A lone tryptophan, set on a strand among helices and loops rich in acidic residues, marks the site considered here on cofilin from Perkinsus olseni. The binder is a 122-residue nanobody, numbered sequentially along its chain.

Target: MTDTGVDASCLAAYNSFKKNRDKRYIIFRANDDDRVVVASEGGRDQTYTDFMAAIADEREPGYGVVDFKPEGSEEEKTLLLLWVPDSCIMKKRMLLVSLKQTMQRYFEGTHRVITARDLSELVPESVSSQLQRC

Starting nanobody: QVQLQESGGGLVQAGGSLRLSCAASGSISRIVATGWYRQAPGKEREFVATIFGGGSTTYADSVKGRFTISRDNAKNTVYLQMNSLKPEDTAVYYCAVLALLTSGGSRGGLYWGQGTQVTVSS

A model of the two together, with the target as the first chain:
């Protein structure tokens, strides 16, 4: 439908996420038609660890939005994270990397895209450290 | 909590082999992924290999074809078979496990072992 390669339902899901505050995270992935779509969601009874378990696919890269409370903070932040492990499908990695600016623009209220390539970069401590560098 | 015990390190001559083990214990509901990392003196810790819950594996370019990561789900143990070892492989090897805990699907995180020394002599 859209020439951007991002399905319109992704922005709709994010806007609902922001407005209703009823999800912990949303996972977006490339489908077989080289479009970014909503792949899964988790409710507010889940945590950042559940988000990590959901996004850490060895072959499928993805974007995640997640409400996250950094260590020592009283406020949640909404993160936009790109999961691109070295083993992931290269064509899908290239598509998702090419869409960073589009995703950042679409997902207002998030920090800049945080990229994780392996387990050590996905954990809260690493994500918090990257946020501080911005 | 999760406890990790690495074993299998030691001294070996170049061209030799070692097999490292990482046994996880504790209140584990699910292991999402297990990785091996290594740190040589004066260097940053570097990625070596990962095995995901579905069995797929990833390797650093420097070890591809020489190292193999594998898993025994019954024992919550991950192995790193290291063949054709080179002096450059000398390092402390750490396993890291991304796990969810049984005391609530909302608890867990990335857990590290204490490390096991691998020394490859020329």
């Amino acid at each position: 439908m859209t020439d951007t390669g991002v399905d319109a339902s992704c922005l709709a899901a994010y806007n609902s996420f922001k407005k209703n505050r009823d999800k912990r995270y949303i996972i977006f992935r490339a489908n077989d038609d080289d479009r970014v779509v909503v792949a899964s969601e988790g409710g507010r009874d889940q945590t950042y660890t559940d988000f990590m378990a959901a996004i850490a696919d060895e072959r499928e890269p993805g974007y995640g939005v997640v409400d996250f409370k950094p260590e020592g903070s009283e406020e949640e932040k909404t993160l936009l994270l790109l999961w691109v492990p070295d083993s992931c499908i290269m064509k899908k990695r290239m598509l998702l990397v090419s869409l960073k600016q589009t995703m950042q623009r679409y997902f207002e209220g998030t920090h800049r895209v945080i990229t994780a390539r392996d387990l050590s970069e996905l954990v809260p401590e690493s994500v918090s450290s990257q946020l501080q560098r911005c | 909590q999760v406890q990790l015990q690495e074993s299998g390190g030691g001294l070996v001559q170049a061209g030799g082999s070692l097999r490292l083990s990482c046994a996880a214990s504790g209140s584990i509901s699910r292991i999402v992924a297990t990785g091996w990392y290594r740190q040589a003196p004066g260097k940053e810790r570097e990625f070596v290999a990962t095995i995901f819950g579905g069995g797929s594996t990833t390797y650093a370019d420097s070890v591809k074809g020489r190292f193999t990561i594998s898993r025994d789900n019954a024992k919550n143990t991950v192995y790193l078979q290291m063949n054709s070892l080179k002096p450059e492989d000398t390092a402390v090897y750490y396993c890291a496990v991304l796990a969810l805990l049984t005391s609530g699907g909302s608890r867990g995180g990335l857990y590290w072992g204490q490390g096991t020394q691998v020394t490859v002599s020329s």

All structures and outcomes here come from computational prediction, and none is measured. Each trial mutates the template, meaning the best design so far. The first template is the starting nanobody, which the modelling cannot place reliably on the target.

## Trial 1: CDR2 and CDR3

With S56G+G104P+L110F, the binder is predicted to bind far more strongly than the start. In CDR3, F110 lies against target L119, S120 and V123, a largely nonpolar patch that should suit a ring. P104 makes no lasting contact, and G56 in CDR2 only grazes target E58. Either might act through loop shape, so the credit cannot be assigned. The variant becomes the template.

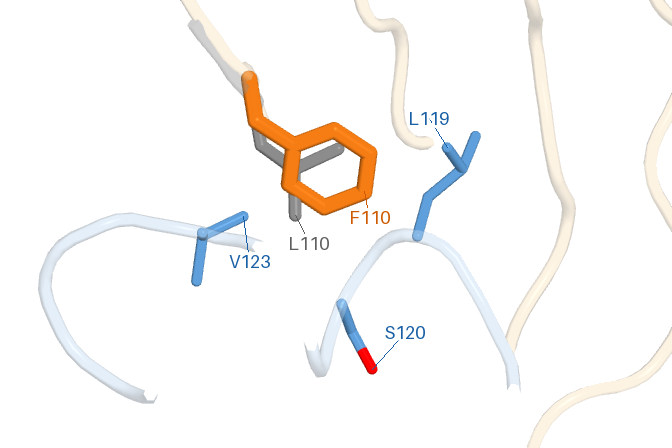
L110F beside target L119, S120 and V123, with the old side chain gray, the new one orange and target residues blue. These views use one predicted model apiece and draw its polar contacts as dashes; only those that persist from model to model count as bonds in the text.

## Trial 2: position 108

If the binder takes on G108A in CDR3, its predicted engagement is enhanced. The glycine backbone hydrogen-bonds to target T49, whereas alanine rests on target T49 and D50 and bonds to D50 through its backbone. The methyl may both add packing and steady the loop.

The pose also shifts. Binder F52 trades target A56 for W83, the G54 backbone bonds to target E58, binder T58 meets target D86, and framework Y37 leaves target D118. A108 is carried forward.

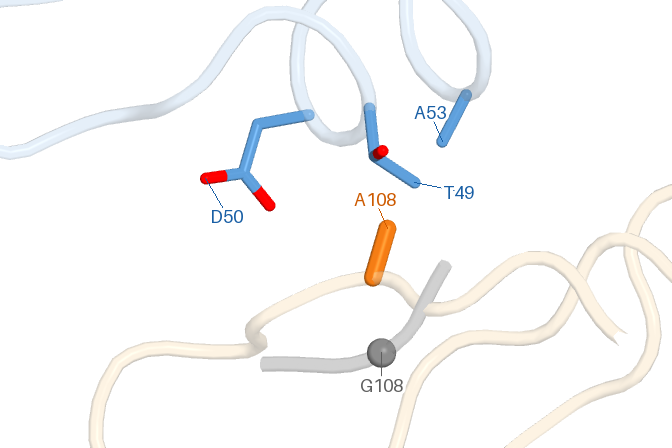
G108A near target T49, D50 and A53, with the old binder laid onto the new pose.

## Trial 3: position 52

When F52Y is introduced into CDR2, predicted binding improves. The ring still lies on target E58 and W83, and the residue now hydrogen-bonds to target D118 and the L119 backbone. Binder T50 and T58 also bond to D118, while T58 leaves target D86 and Y37 loses a bond to the target S120 backbone. The added hydroxyl seems to organize a network of donors around the carboxylate. Y52 joins the template.

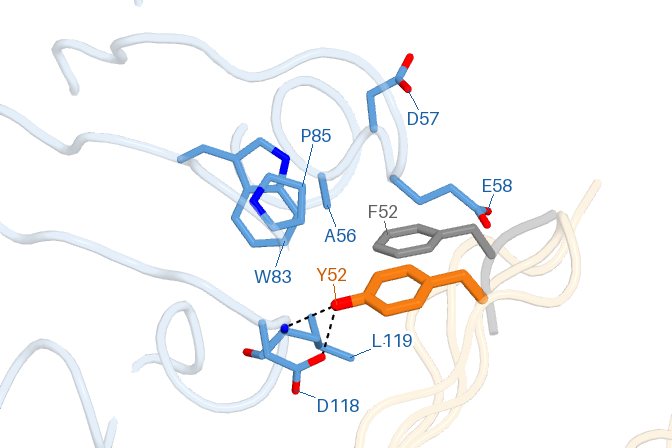
F52Y among target E58, W83, D118 and L119.

## Trial 4: positions 50, 54 and 110

The T50F+G54Y+F110Y variant is expected to bind far less tightly than the template. F50 lies on target L119 and S120 but cannot replace threonine's hydrogen bond to target D118, and binder Y52 loses its own. Y54 packs against target E58 in place of a backbone bond, while Y110 keeps phenylalanine's partners, target M52 and V123. Disruption around D118 is the likeliest cause, though no mutation is isolated. The template stays.

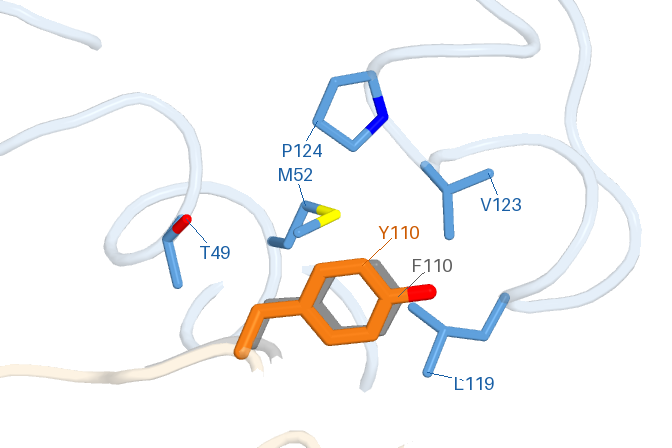
F110Y beside target M52, L119 and V123.

## Trial 5: positions 52, 53 and 110

Carrying Y52F+G53S+F110L, the binder is predicted to bind far more weakly. The pose moves: F52 leaves tyrosine's site for target Y48 and P124, and binder T50 and T58 release target D118. S53 brushes target V123, and L110 only skims target T49 and D50, giving up the ring's hold on M52 and V123. Any of these mutations could contribute, and none is kept.

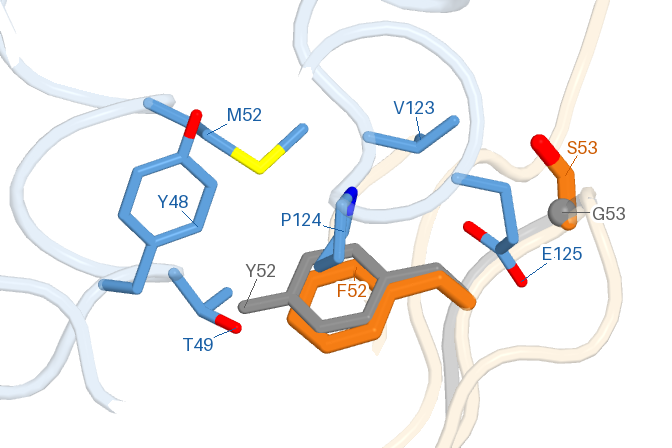
Y52F+G53S near target Y48, V123 and P124, with the old binder laid onto the new pose.

## Trial 6: position 53

If the binder takes on G53L, its predicted engagement is severely impaired. This CDR2 glycine only grazes target E58, and leucine makes equally faint contact with target S120 and V123, while binder T58 comes away from target D118. The loop may need glycine's small size or backbone freedom, and the template retains it.

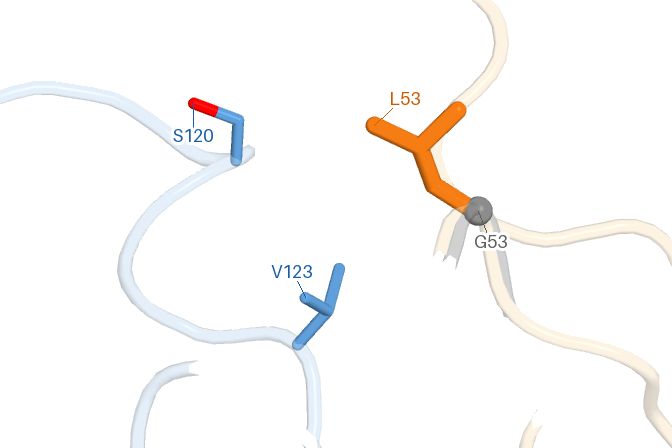
G53L near target S120 and V123, with the old binder laid onto the new pose.

## Trial 7: position 98

When L98M is introduced into CDR3, predicted binding is greatly weakened. Leucine sits on target M52, A53 and L119, and methionine misses L119. Although Y37 regains its bond to the target S120 backbone, framework F47 leaves S120, and binder T50 and Y52 lose their bonds to target D118. Leucine's shape may set the alignment of the adjoining polar contacts. L98 stays.

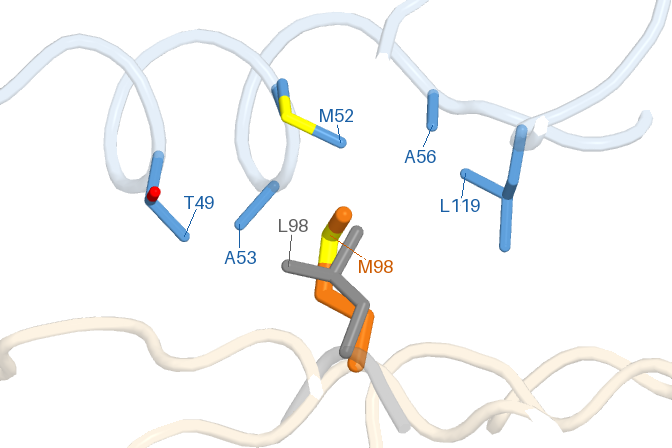
L98M against target M52, A53 and L119.

## Trial 8: position 53 again

Taken alone, the G53S variant is expected to bind far less tightly than the template. The binder adopts a different pose, with serine brushing target V123 where glycine was near target E58. This mutation could therefore account for trial 5 by itself. Since a small polar side chain fares badly too, backbone geometry is a plausible reason to keep glycine.

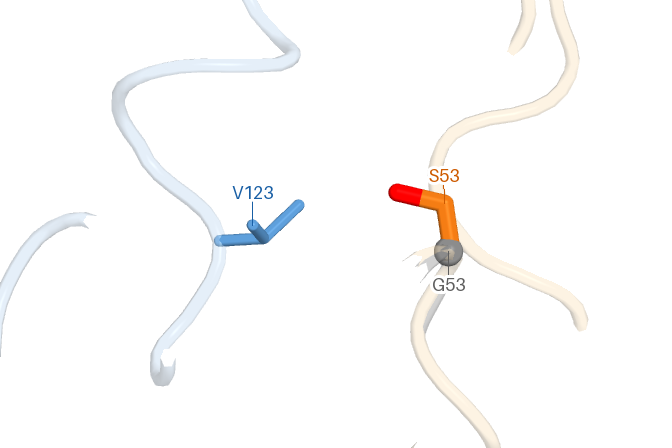
G53S near target V123, with the old binder laid onto the new pose.

## Trial 9: position 50

With T50S in CDR2, the binder is predicted to bind far more weakly. Threonine both packs against and hydrogen-bonds to target D118. Serine holds no stable contact, and binder Y52 and T58 lose their D118 bonds as well. A hydroxyl is apparently not enough, and threonine's methyl probably helps orient it. T50 is retained.

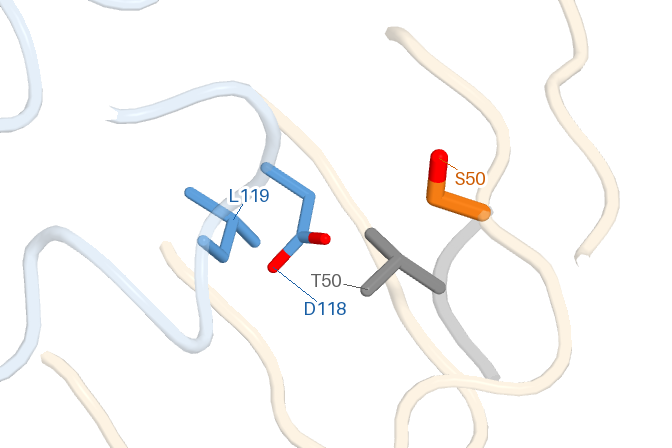
T50S beside target D118 and L119.

## Trial 10: along CDR2

If the binder takes on Y52G+G56E+T58V, its predicted engagement is severely impaired, and no reliable pose emerges. The mutations remove the ring on target W83 and the hydroxyls of binder Y52 and T58 at target D118. They also put an acid where the G56 backbone bonds to target E58, inviting repulsion. These effects cannot be separated, and the template stands.

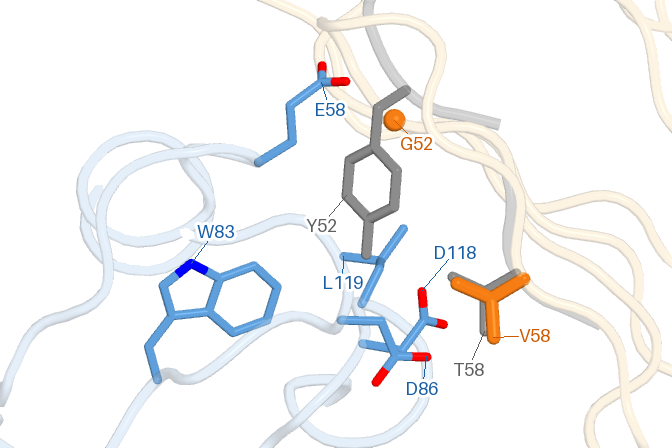
Y52G+T58V near target E58, W83 and D118, with the variant laid onto the template's pose.

## Trial 11: position 58

When T58N is introduced into CDR2, predicted binding drops sharply. Asparagine rests on target D86 instead of bonding to target D118. Binder T50 and Y52 lose their D118 bonds too, and F47 leaves target S120. An amide can donate hydrogen bonds, but its reach and shape seem wrong here. The template keeps threonine.

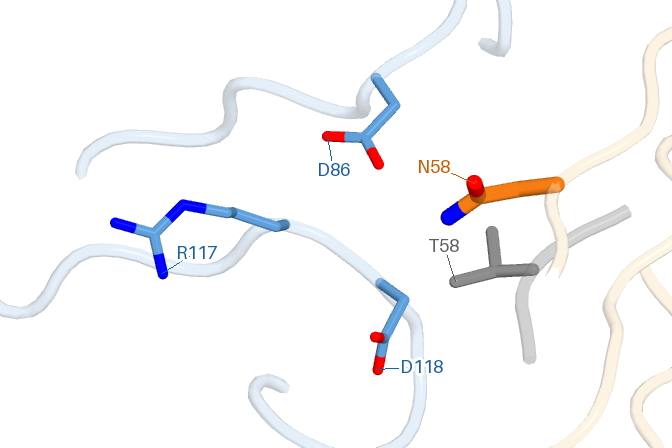
T58N near target D86, R117 and D118.

## Trial 12: positions 54, 56 and 100

The G54A+G56M+L100R variant is predicted to bind less tightly than the template. A54 preserves the backbone bond to target E58 and adds packing, while M56 swaps its backbone bond for packing on target E58 and S87. In CDR3, R100 lies on target A53 and bonds to its backbone, where leucine hardly reached. The contacts, mostly gains, do not readily explain the decline. The mutations are dropped.

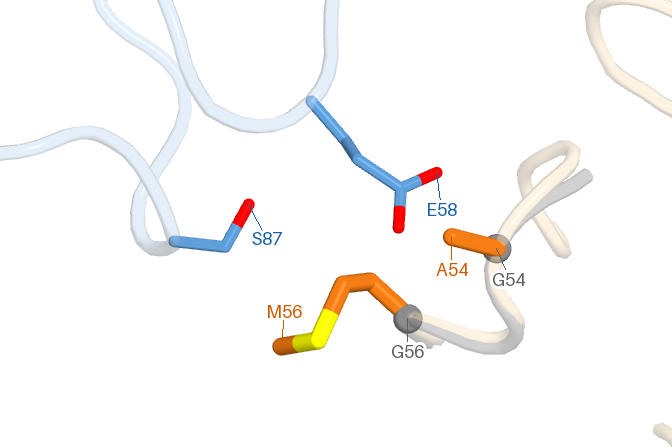
G54A+G56M beside target E58 and S87.

## Trial 13: all three CDRs

With V32F+T58R+G109T, the binder is predicted to bind far more weakly and cannot be placed with confidence. In the template, V32 in CDR1 grazes target A53 and A56, and G109 in CDR3 grazes target T49, so larger residues might crowd either spot. Arginine complements target D118 in charge but may be too long to replace threonine. The cause remains unresolved, and the template is unchanged.

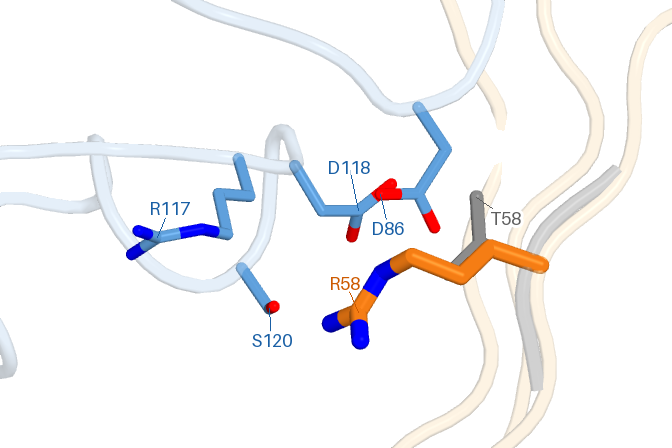
T58R near target D86, R117, D118 and S120, with the variant laid onto the template's pose.

## Trial 14: position 52 again

If the binder takes on Y52Q, its engagement is expected to be severely impaired, with no dependable pose. Glutamine can hydrogen-bond but lacks the rigid ring that lies on target E58 and W83. Given that phenylalanine also trails tyrosine, the position appears to need both ring and hydroxyl. Y52 stays.

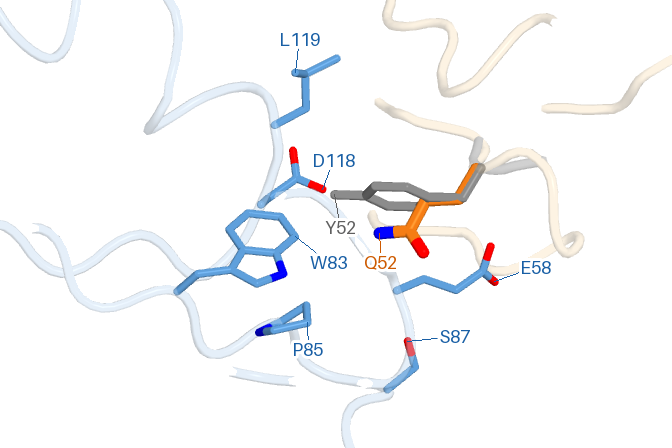
Y52Q among target E58, W83, D118 and L119, with the variant laid onto the template's pose.

## Trial 15: position 98 again

When L98I is introduced, predicted binding is greatly weakened. Isoleucine still meets target M52, A53 and L119, yet the losses seen with methionine recur: F47 leaves target S120, and binder T50 and Y52 release target D118. Touching L119 is thus insufficient, which suggests that leucine's exact shape matters. The template is retained.

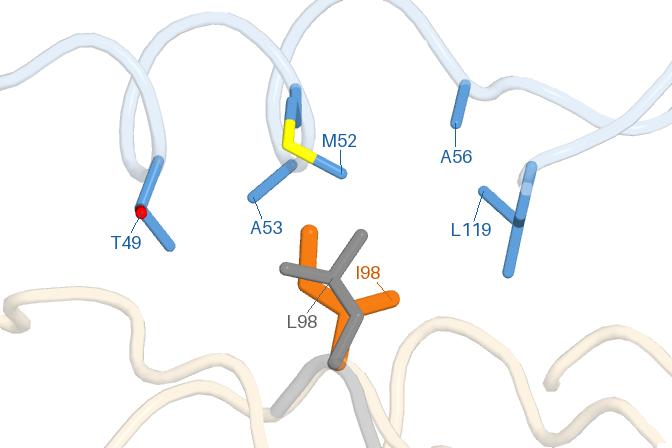
L98I against target M52, A53 and L119.

## What the predictions favor

The best design comes from trial 3 and carries F52Y+S56G+G104P+G108A+L110F. Its interface is modelled with confidence, and it is predicted to bind far better than the start.

Final nanobody: QVQLQESGGGLVQAGGSLRLSCAASGSISRIVATGWYRQAPGKEREFVATIYGGGGTTYADSVKGRFTISRDNAKNTVYLQMNSLKPEDTAVYYCAVLALLTSPGSRAGFYWGQGTQVTVSS

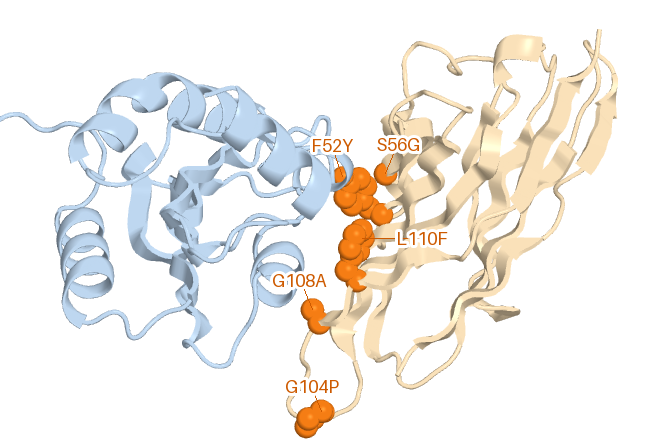
The final complex, with the target pale blue, the binder pale orange and side chains that differ from the start as orange spheres.

The predictions favor a binder that surrounds target D118 with well-placed hydroxyls: threonines at 50 and 58, and a tyrosine at 52 whose ring also covers target W83. Glycine is preferred at binder 53, while G54 and G56 offer their backbones to target E58.

The target's nonpolar patch suits leucine at binder 98, against M52, A53 and L119, and accommodates F110 against M52 and V123. Binder A108 fits against target T49 and D50. Binder R107, never varied, forms a salt bridge with D50, and framework Y37 and F47 rest on target S120.

The changes to avoid are a side chain at binder 53, loss of the ring or hydroxyl at 52, and even conservative swaps at 50, 58 or 98, which are predicted to unsettle the network around target D118.